The binder covered a surface of a DUF1934 domain-containing protein from Clostridiaceae where a helix lies beside several strands. Isoleucines, leucines and tyrosines gave this surface a hydrophobic middle, bordered by lysines and a polar, partly acidic loop.

Target sequence: MSTLKAKKIIDTIDKGIELNPTTIEFKHTEKLIVDGAFEEVETIKALKVLIYLEDSSNKIVIDSKTQGTSYSTDKYKMIANKDADIEINPKEAIEFKCLEGHMKVTATYPIQIENTICGYMCDLERVD

Starting binder, a three-helix minibinder of 63 residues: DNYTVDELMKRAIRLVRREDISEETMDLVFEAFEVLVIGINQGRLKEIRRELSAILEEVDRRL

The two are predicted to dock like this:
């Protein structure tokens, strides 16, 4: 039962991402053993994710006398699959560029069913 | 009340974790999660939120 639940969620997330994936790339530091000692090596990590703009409830009223609408309370969100292994590291920010702008991951919420991480929900901040 | 997609996904995940839900009701929870994830790409988030809120309310009634 429990492994079937996790598999269903994993498969659903993968299906959703593959419908309209956004490929992101960001710097990732790995520790490798070089000549018997640890060495930090910077690599580029690439992920297929789903990025969307959450239309949150807000109190901004559109006036017919003004041109345009401000959704300053709207937030970008990201969904990644289980292999993303996304963690917030204060020493190494996750930043990337996409069509919506330059983004920074500000929060990560693992989707965990029992002891299985099925994917990640993330908050994004556009940093321009 | 209107729920965001993020809130609906978190709610669906909490329901998936429960062990006291019938198989038939859990199928509704899985359906809601799938429609949320797939529906994000359709640009109809407000319409989907309303429909999925109704599904999750039906789940709550069956609990």
């Amino acid at each position: 039962m429990s492994t079937l639940k996790a598999k269903k969620i994993i498969d659903t997330i993968d299906k959703g991402i593959e419908l309209n994936p956004t490929t992101i790339e960001f710097k990732h530091t790995e520790k490798l053993i070089v000549d018997g000692a640890f060495e930090e090596v910077e690599t580029i990590k690439a992920l297929k994710v789903l990025i969307y703009l959450e239309d949150s409830s807000n109190k901004i009223v559109i006036d017919s006398k003004t041109q345009g609408t401000s959704y300053s309370t709207d937030k970008y969100k990201m969904i990644a699959n289980k292999d993303a292994d996304i963690e917030i590291n204060p020493k190494e920010a996750i930043e990337f560029k996409c069509l919506e702008g330059h983004m920074k991951v500000t929060a990560t919420y693992p989707i965990q069913i029992e002891n299985t991480i099925c994917g990640y929900m993330c908050d994004l901040e556009r940093v321009d | 009340d209107n729920y965001t997609v993020d809130e609906l996904m978190k709610r669906a995940i909490r329901l998936v974790r429960r062990e006291d839900i019938s198989e038939e009701t859990m199928d509704l929870v899985f359906e809601a999660f799938e429609v949320l994830v797939i529906g994000i790409n359709q640009g109809r988030l407000k319409e989907i939120r309303r429909e999925l809120s109704a599904i999750l309310e039906e789940v709550d009634r069956r609990l």

All structures and binding changes came from computed predictions, and none was measured. Each step made swaps in the working design, the best binder up to that point.

## Step 1: Positions 30 and 34

Phe30→Leu/Glu34→His altered the binder's second helix, where Phe30 lay against target Lys5, Lys8 and Ile9, and Glu34 touched target Thr12 and paired with Lys15. Against the starting design, the pair likely tied on predicted binding and was set aside. Leu30 kept only target Ile9 and His34 only Thr12, suggesting that the ring and salt bridge were dispensable.

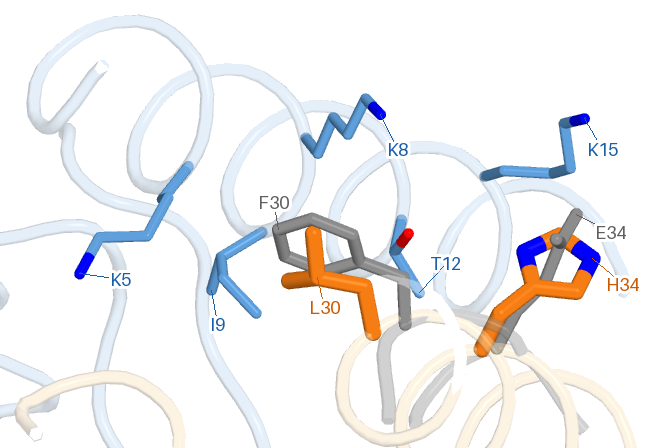
Phe30→Leu/Glu34→His, with old side chains gray, new ones orange, and target Lys5, Lys8, Ile9, Thr12 and Lys15 blue. Each close-up shows one of several predicted models, with close polar atoms joined by dashes; the discussion ignores those that don't recur across predictions.

## Step 2: Positions 5, 30 and 49

Val5→Tyr/Phe30→Gln/Arg49→Tyr replaced the same ring, a valine touching target Tyr52 and Glu54, and an arginine bonded to target Glu54 and Asp55. With these swaps made, the binder was predicted to bind far worse, and they were dropped. It could not be placed reliably on the target, so no contacts explained the loss.

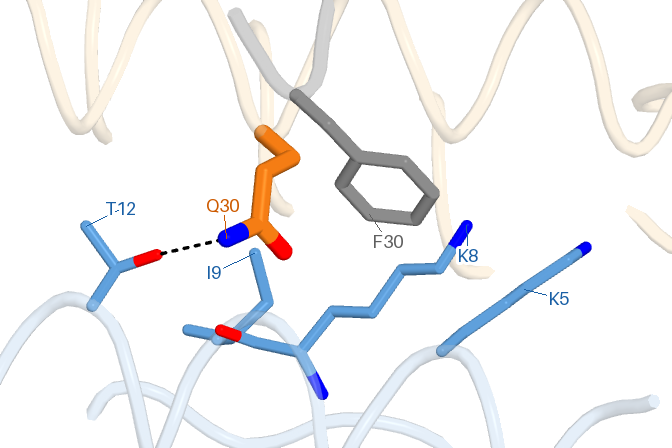
Phe30→Gln with target Lys5, Lys8, Ile9 and Thr12.

## Step 3: Positions 33 and 45

Before Phe33→Trp/Leu45→Ile, Phe33 rested on target Ile9, Thr12 and Ile13, while Leu45 grazed target Tyr52 and Leu53. With this pair, the modelled grip improved, giving a new working design. Trp33 additionally reached target Ile111, and Ile45 skimmed target Glu54. Extra hydrophobic burial may have helped, but neither swap was tested alone.

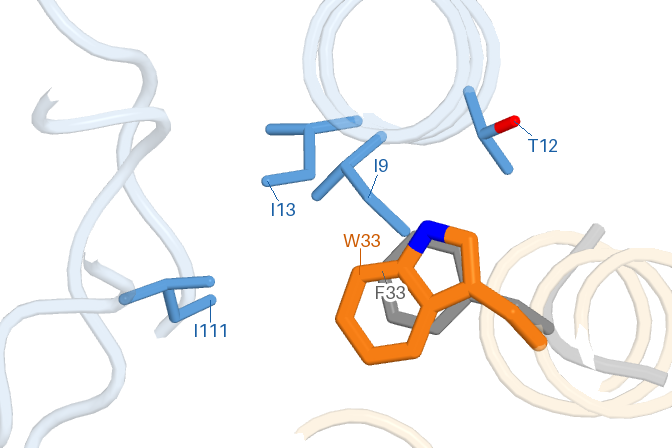
Phe33→Trp with target Ile9, Thr12, Ile13 and Ile111.

## Step 4: Positions 17, 30 and 41

Arg17→Ser/Phe30→Trp/Asn41→Ile enlarged the ring on the target helix and replaced two residues hydrogen-bonded to the target backbone, Arg17 at Gln112 and Asn41 at Gly16. Against the working design, the trio lost heavily on predicted binding. Trp30 kept the ring's partners and Ile41 lay against target Gly16 and Leu19, but both of those hydrogen bonds disappeared, a possible contributor.

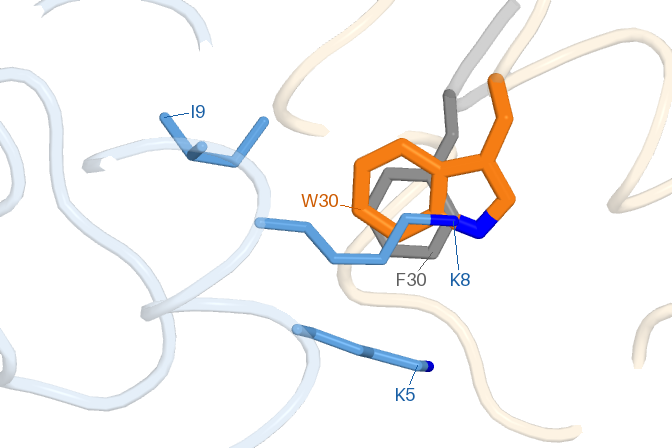
Phe30→Trp with target Lys5, Lys8 and Ile9.

## Step 5: Positions 6, 41 and 45

Next came Asp6→Ser/Asn41→Tyr/Ile45→Arg. Asp6 had paired with target Lys77, Asn41 had met target Gly16 and Leu19, and Ile45 had made little contact. Once these swaps were made, expected binding was worse. Ser6 hydrogen-bonded to target Tyr52 and Glu54, Tyr41 touched target Leu19 and Asn20, and Arg45 added little. The lost salt bridge or the bulk at 41 may have been responsible.

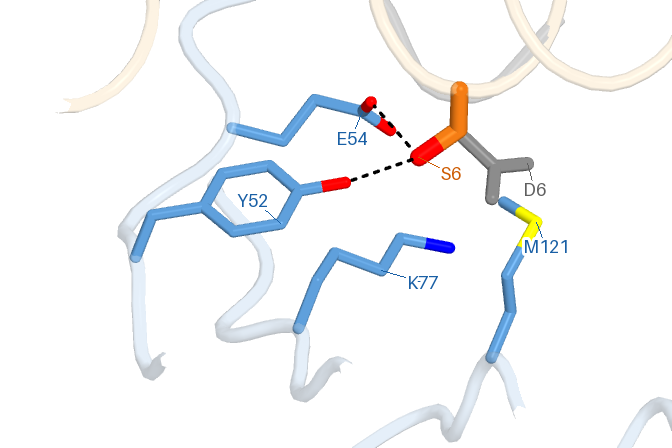
Asp6→Ser with target Tyr52, Glu54, Lys77 and Met121.

## Step 6: Positions 33, 41 and 48

Trp33→Phe/Asn41→Ala/Ile48→Val shrank the ring reaching target Ile111, the amide bonded to target Gly16, and a residue without a steady partner. With these swaps, the binder was predicted to grip better and became the working design. Phe33 gave up target Ile111, while Ala41 settled against target Gly16, Leu19 and Leu50, with a backbone hydrogen bond to Asn20. Binder Ile45 gained target Tyr52. A methyl group opposite glycine plausibly allowed closer packing, though its effect was not isolated.

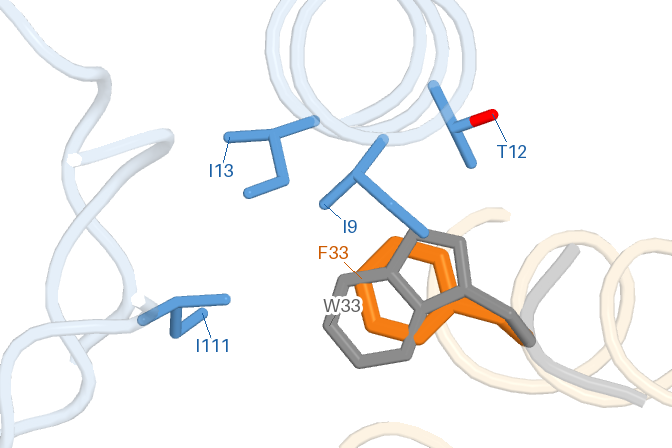
Trp33→Phe with target Ile9, Thr12, Ile13 and Ile111.

## Step 7: Positions 4, 16 and 41

Thr4→Arg/Val16→Glu/Ala41→His replaced that alanine, a threonine beside target Glu54, and a valine among target Lys5, Ile9 and Ile113. Against the working design, the set lost by a wide margin on computed binding. No dependable arrangement of the complex emerged, so a charge among isoleucines and crowding at 41 remained conjectures.

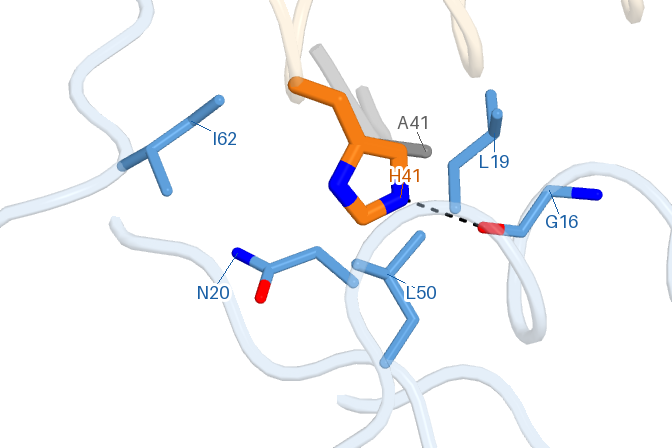
Ala41→His with target Gly16, Leu19, Asn20 and Leu50.

## Step 8: Positions 4, 12 and 53

In Thr4→Ser/Ala12→Val/Ser53→Val, only Thr4 had a steady partner, target Glu54. With the swaps made, the binder was expected to bind about equally well, and the working design stayed. Ser4 only brushed that glutamate and neither valine engaged the target, consistent with peripheral roles.

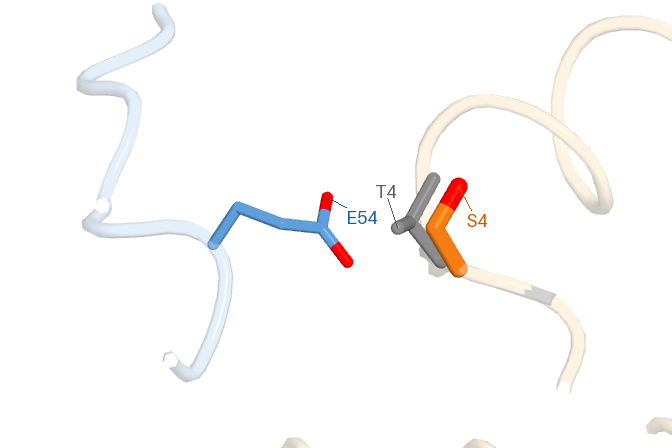
Thr4→Ser with target Glu54.

## Step 9: Position 52

Leu52→Gly removed a third-helix side chain that had no lasting target contact. With this swap, the predicted grip was better, and it was carried forward. Gly52 also lacked contacts, but binder Glu7 gained a salt bridge to target Lys59, and binder Lys46 and Arg49 packed against target Asp55. Binder Val5 and Val16 each lost a hydrophobic contact. Glycine usually destabilizes helices, yet removing bulk here may have let the binder settle toward the target loop.

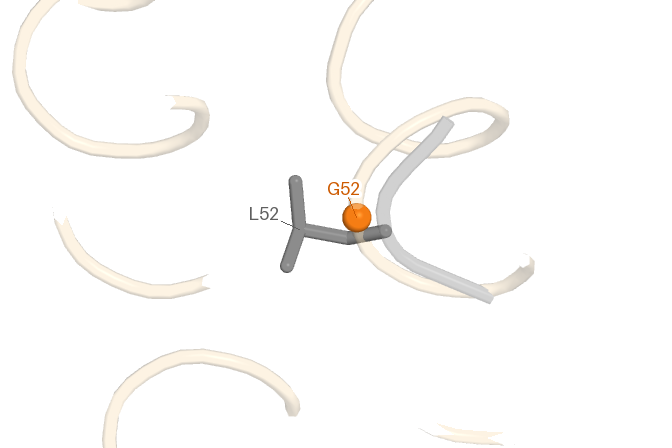
Leu52→Gly, with no target residue near enough to draw.

## Step 10: Positions 4 and 30

Thr4→Ser/Phe30→Leu trimmed residues touching target Glu54 and Lys59, and target Lys5, Lys8 and Ile9, respectively. Against the working design, the pair likely tied on modelled binding and was not kept. Ser4 lost target Lys59 and Leu30 lost target Lys5, which binder Met26 picked up, perhaps compensating.

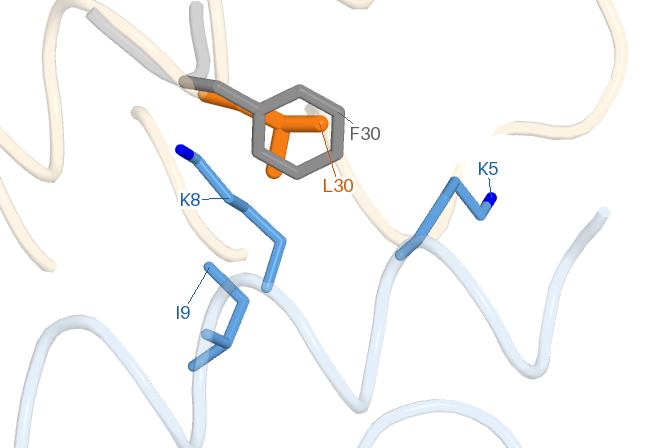
Phe30→Leu with target Lys5, Lys8 and Ile9.

## Step 11: Positions 7 and 30

Glu7→Tyr/Phe30→Leu changed the same ring and the glutamate paired with target Lys59. When both swaps were made, predicted binding was about equal, and neither was retained. Tyr7 found no steady partner, but binder Glu34 paired with target Lys8, possibly offsetting the lost bridge.

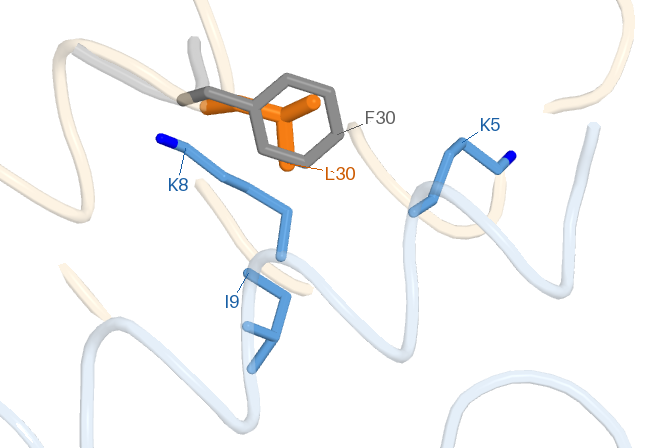
Phe30→Leu beside target Lys5, Lys8 and Ile9.

## Step 12: Position 18

Arg18→Asp reversed the charge of a loop residue with a backbone hydrogen bond to target Lys5. With it, the computed grip was about the same, and Arg18 stayed. Asp18 scarcely reached that lysine, suggesting that the bond mattered little.

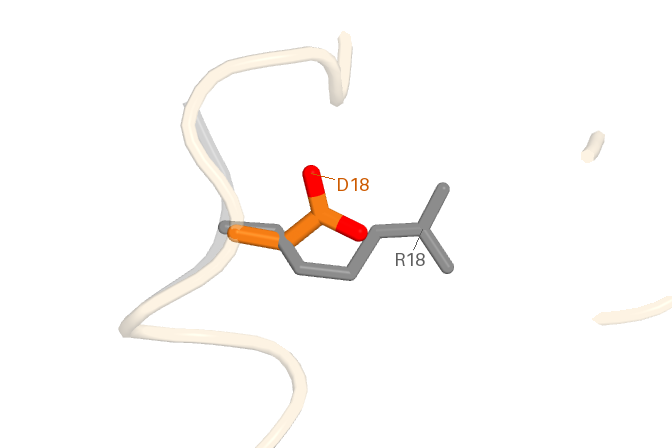
Arg18→Asp, with no target residue near enough to draw.

## Step 13: Positions 34 and 38

Glu34→Gln/Ile38→Tyr changed two neighbors of target Lys15, which also touched target Thr12 and Leu19, respectively. Against the working design, the pair roughly tied on predicted binding and was set aside. Gln34 lost the salt bridge while Tyr38 added target Gly16, changes that were perhaps minor or offsetting.

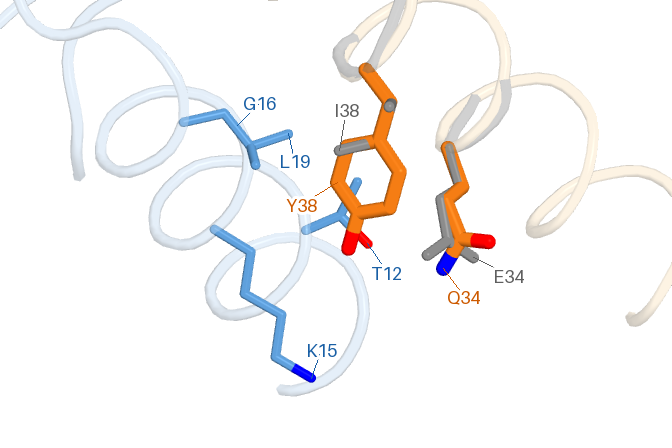
Glu34→Gln/Ile38→Tyr with target Thr12, Lys15, Gly16 and Leu19.

## Step 14: Positions 3 and 30

Tyr3→Asp/Phe30→Asp replaced an unengaged tyrosine and the ring beside target Lys5, Lys8 and Ile9. With both made, the binder was expected to bind about as well, leaving the working design unchanged. Asp3 grazed target Lys59 and Asp30 paired with target Lys8, so charge attraction may have substituted for packing.

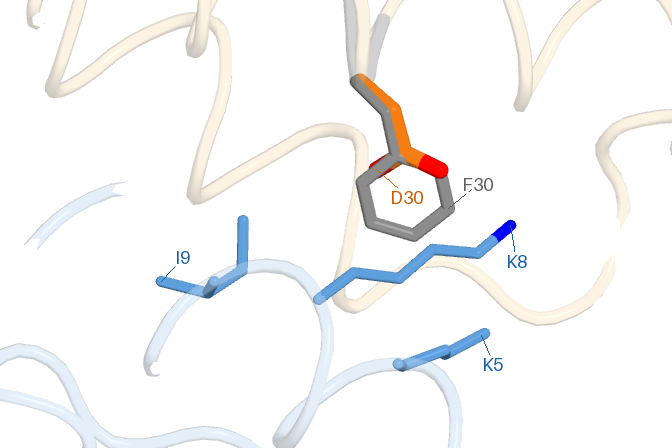
Phe30→Asp with target Lys5, Lys8 and Ile9.

## Step 15: Positions 2 and 41

Before Asn2→His/Ala41→Glu, Asn2 touched target Asn58 and Ala41 sat against target Gly16, Leu19 and Leu50. With this pair, the modelled grip was worse. His2 had no steady partner, and Glu41 lost target Gly16 and the backbone hydrogen bond to Asn20. A long, charged side chain probably suited this close, nonpolar spot poorly, although His2 may have contributed.

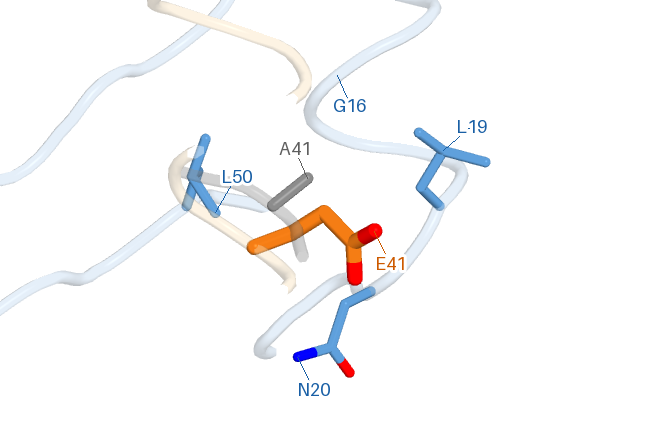
Ala41→Glu with target Gly16, Leu19, Asn20 and Leu50.

## Step 16: Position 9

Met9→Leu altered a first-helix residue lying on target Ile79 and Met121. Against the working design, it likely tied on predicted binding, and Met9 stayed. Leu9 kept only target Met121 while binder Val5 regained target Tyr52, which apparently preserved enough hydrophobic cover.

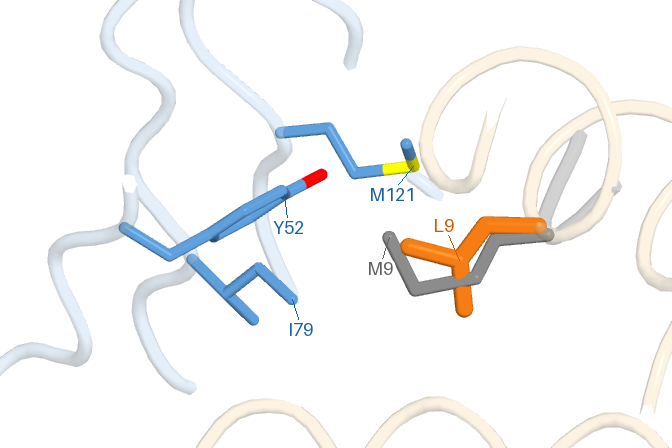
Met9→Leu with target Tyr52, Ile79 and Met121.

## Step 17: Position 3

Tyr3→Trp enlarged a loop residue without a lasting target contact. With the swap made, computed binding was about equal, and it was not adopted. Trp3 was likewise unengaged, which probably explained the tie.

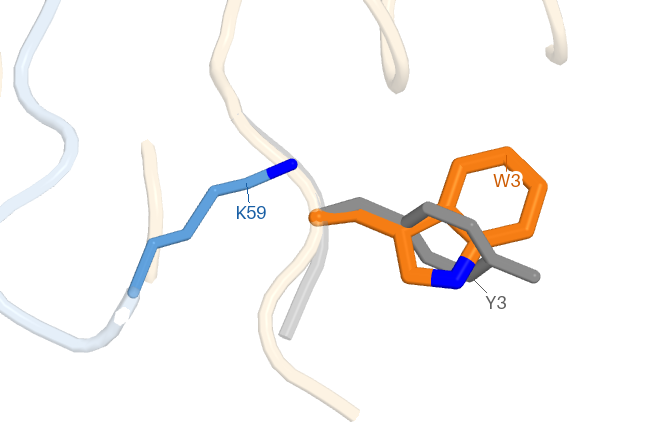
Tyr3→Trp with target Lys59.

## Step 18: Positions 2 and 33

Asn2→Gly/Phe33→Asp replaced the neighbor of target Asn58 and the ring on target Ile9, Thr12 and Ile13. With these swaps, the predicted grip was about the same, and the working design stood. Gly2 made no steady contact and Asp33 only skimmed target Ile9 and Thr12. The contacts did not explain why losing this packing was tolerated.

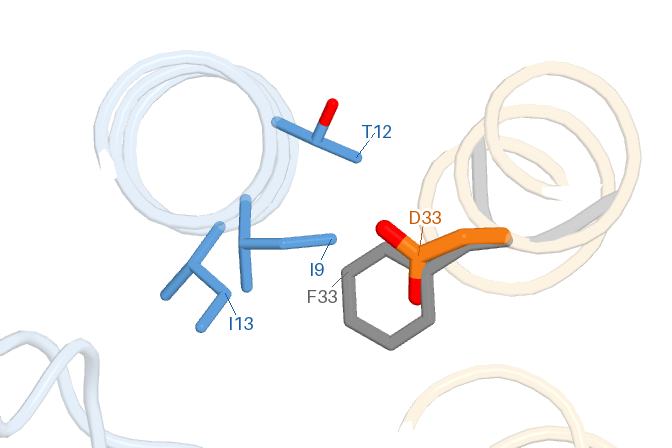
Phe33→Asp with target Ile9, Thr12 and Ile13.

## What the predictions favored

The best design came from step 9. It carried Asn41→Ala/Leu45→Ile/Ile48→Val/Leu52→Gly and was predicted to bind far better than the start, with a confidently modelled interface.

Final sequence: DNYTVDELMKRAIRLVRREDISEETMDLVFEAFEVLVIGIAQGRIKEVRREGSAILEEVDRRL

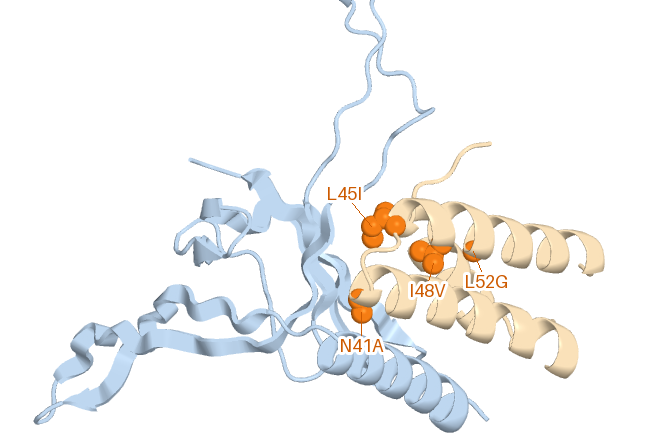
The final complex, with the target pale blue, the binder pale orange, and side chains differing from the start as orange spheres.

The predictions favored a nonpolar face, with binder Met9, Ile13 and Val16 on the target's strands and helix, Val37 and Ile38 along that helix, and Ile40 and Ile45 at target Tyr52. They also favored a small residue at binder position 41 and glycine over leucine at 52, the only gain traced to a single swap. Complementary charges lined the edge, with binder Asp6 at target Lys77 and binder Lys46 and Arg49 at target Asp55.

Binder positions 3, 7, 18, 30, 33 and 34 tolerated quite different side chains. The changes to avoid, each seen only alongside others, were bulk or charge at 41, an acid at 16, tyrosines at 5 and 49, and the loss of Asp6 or Arg17.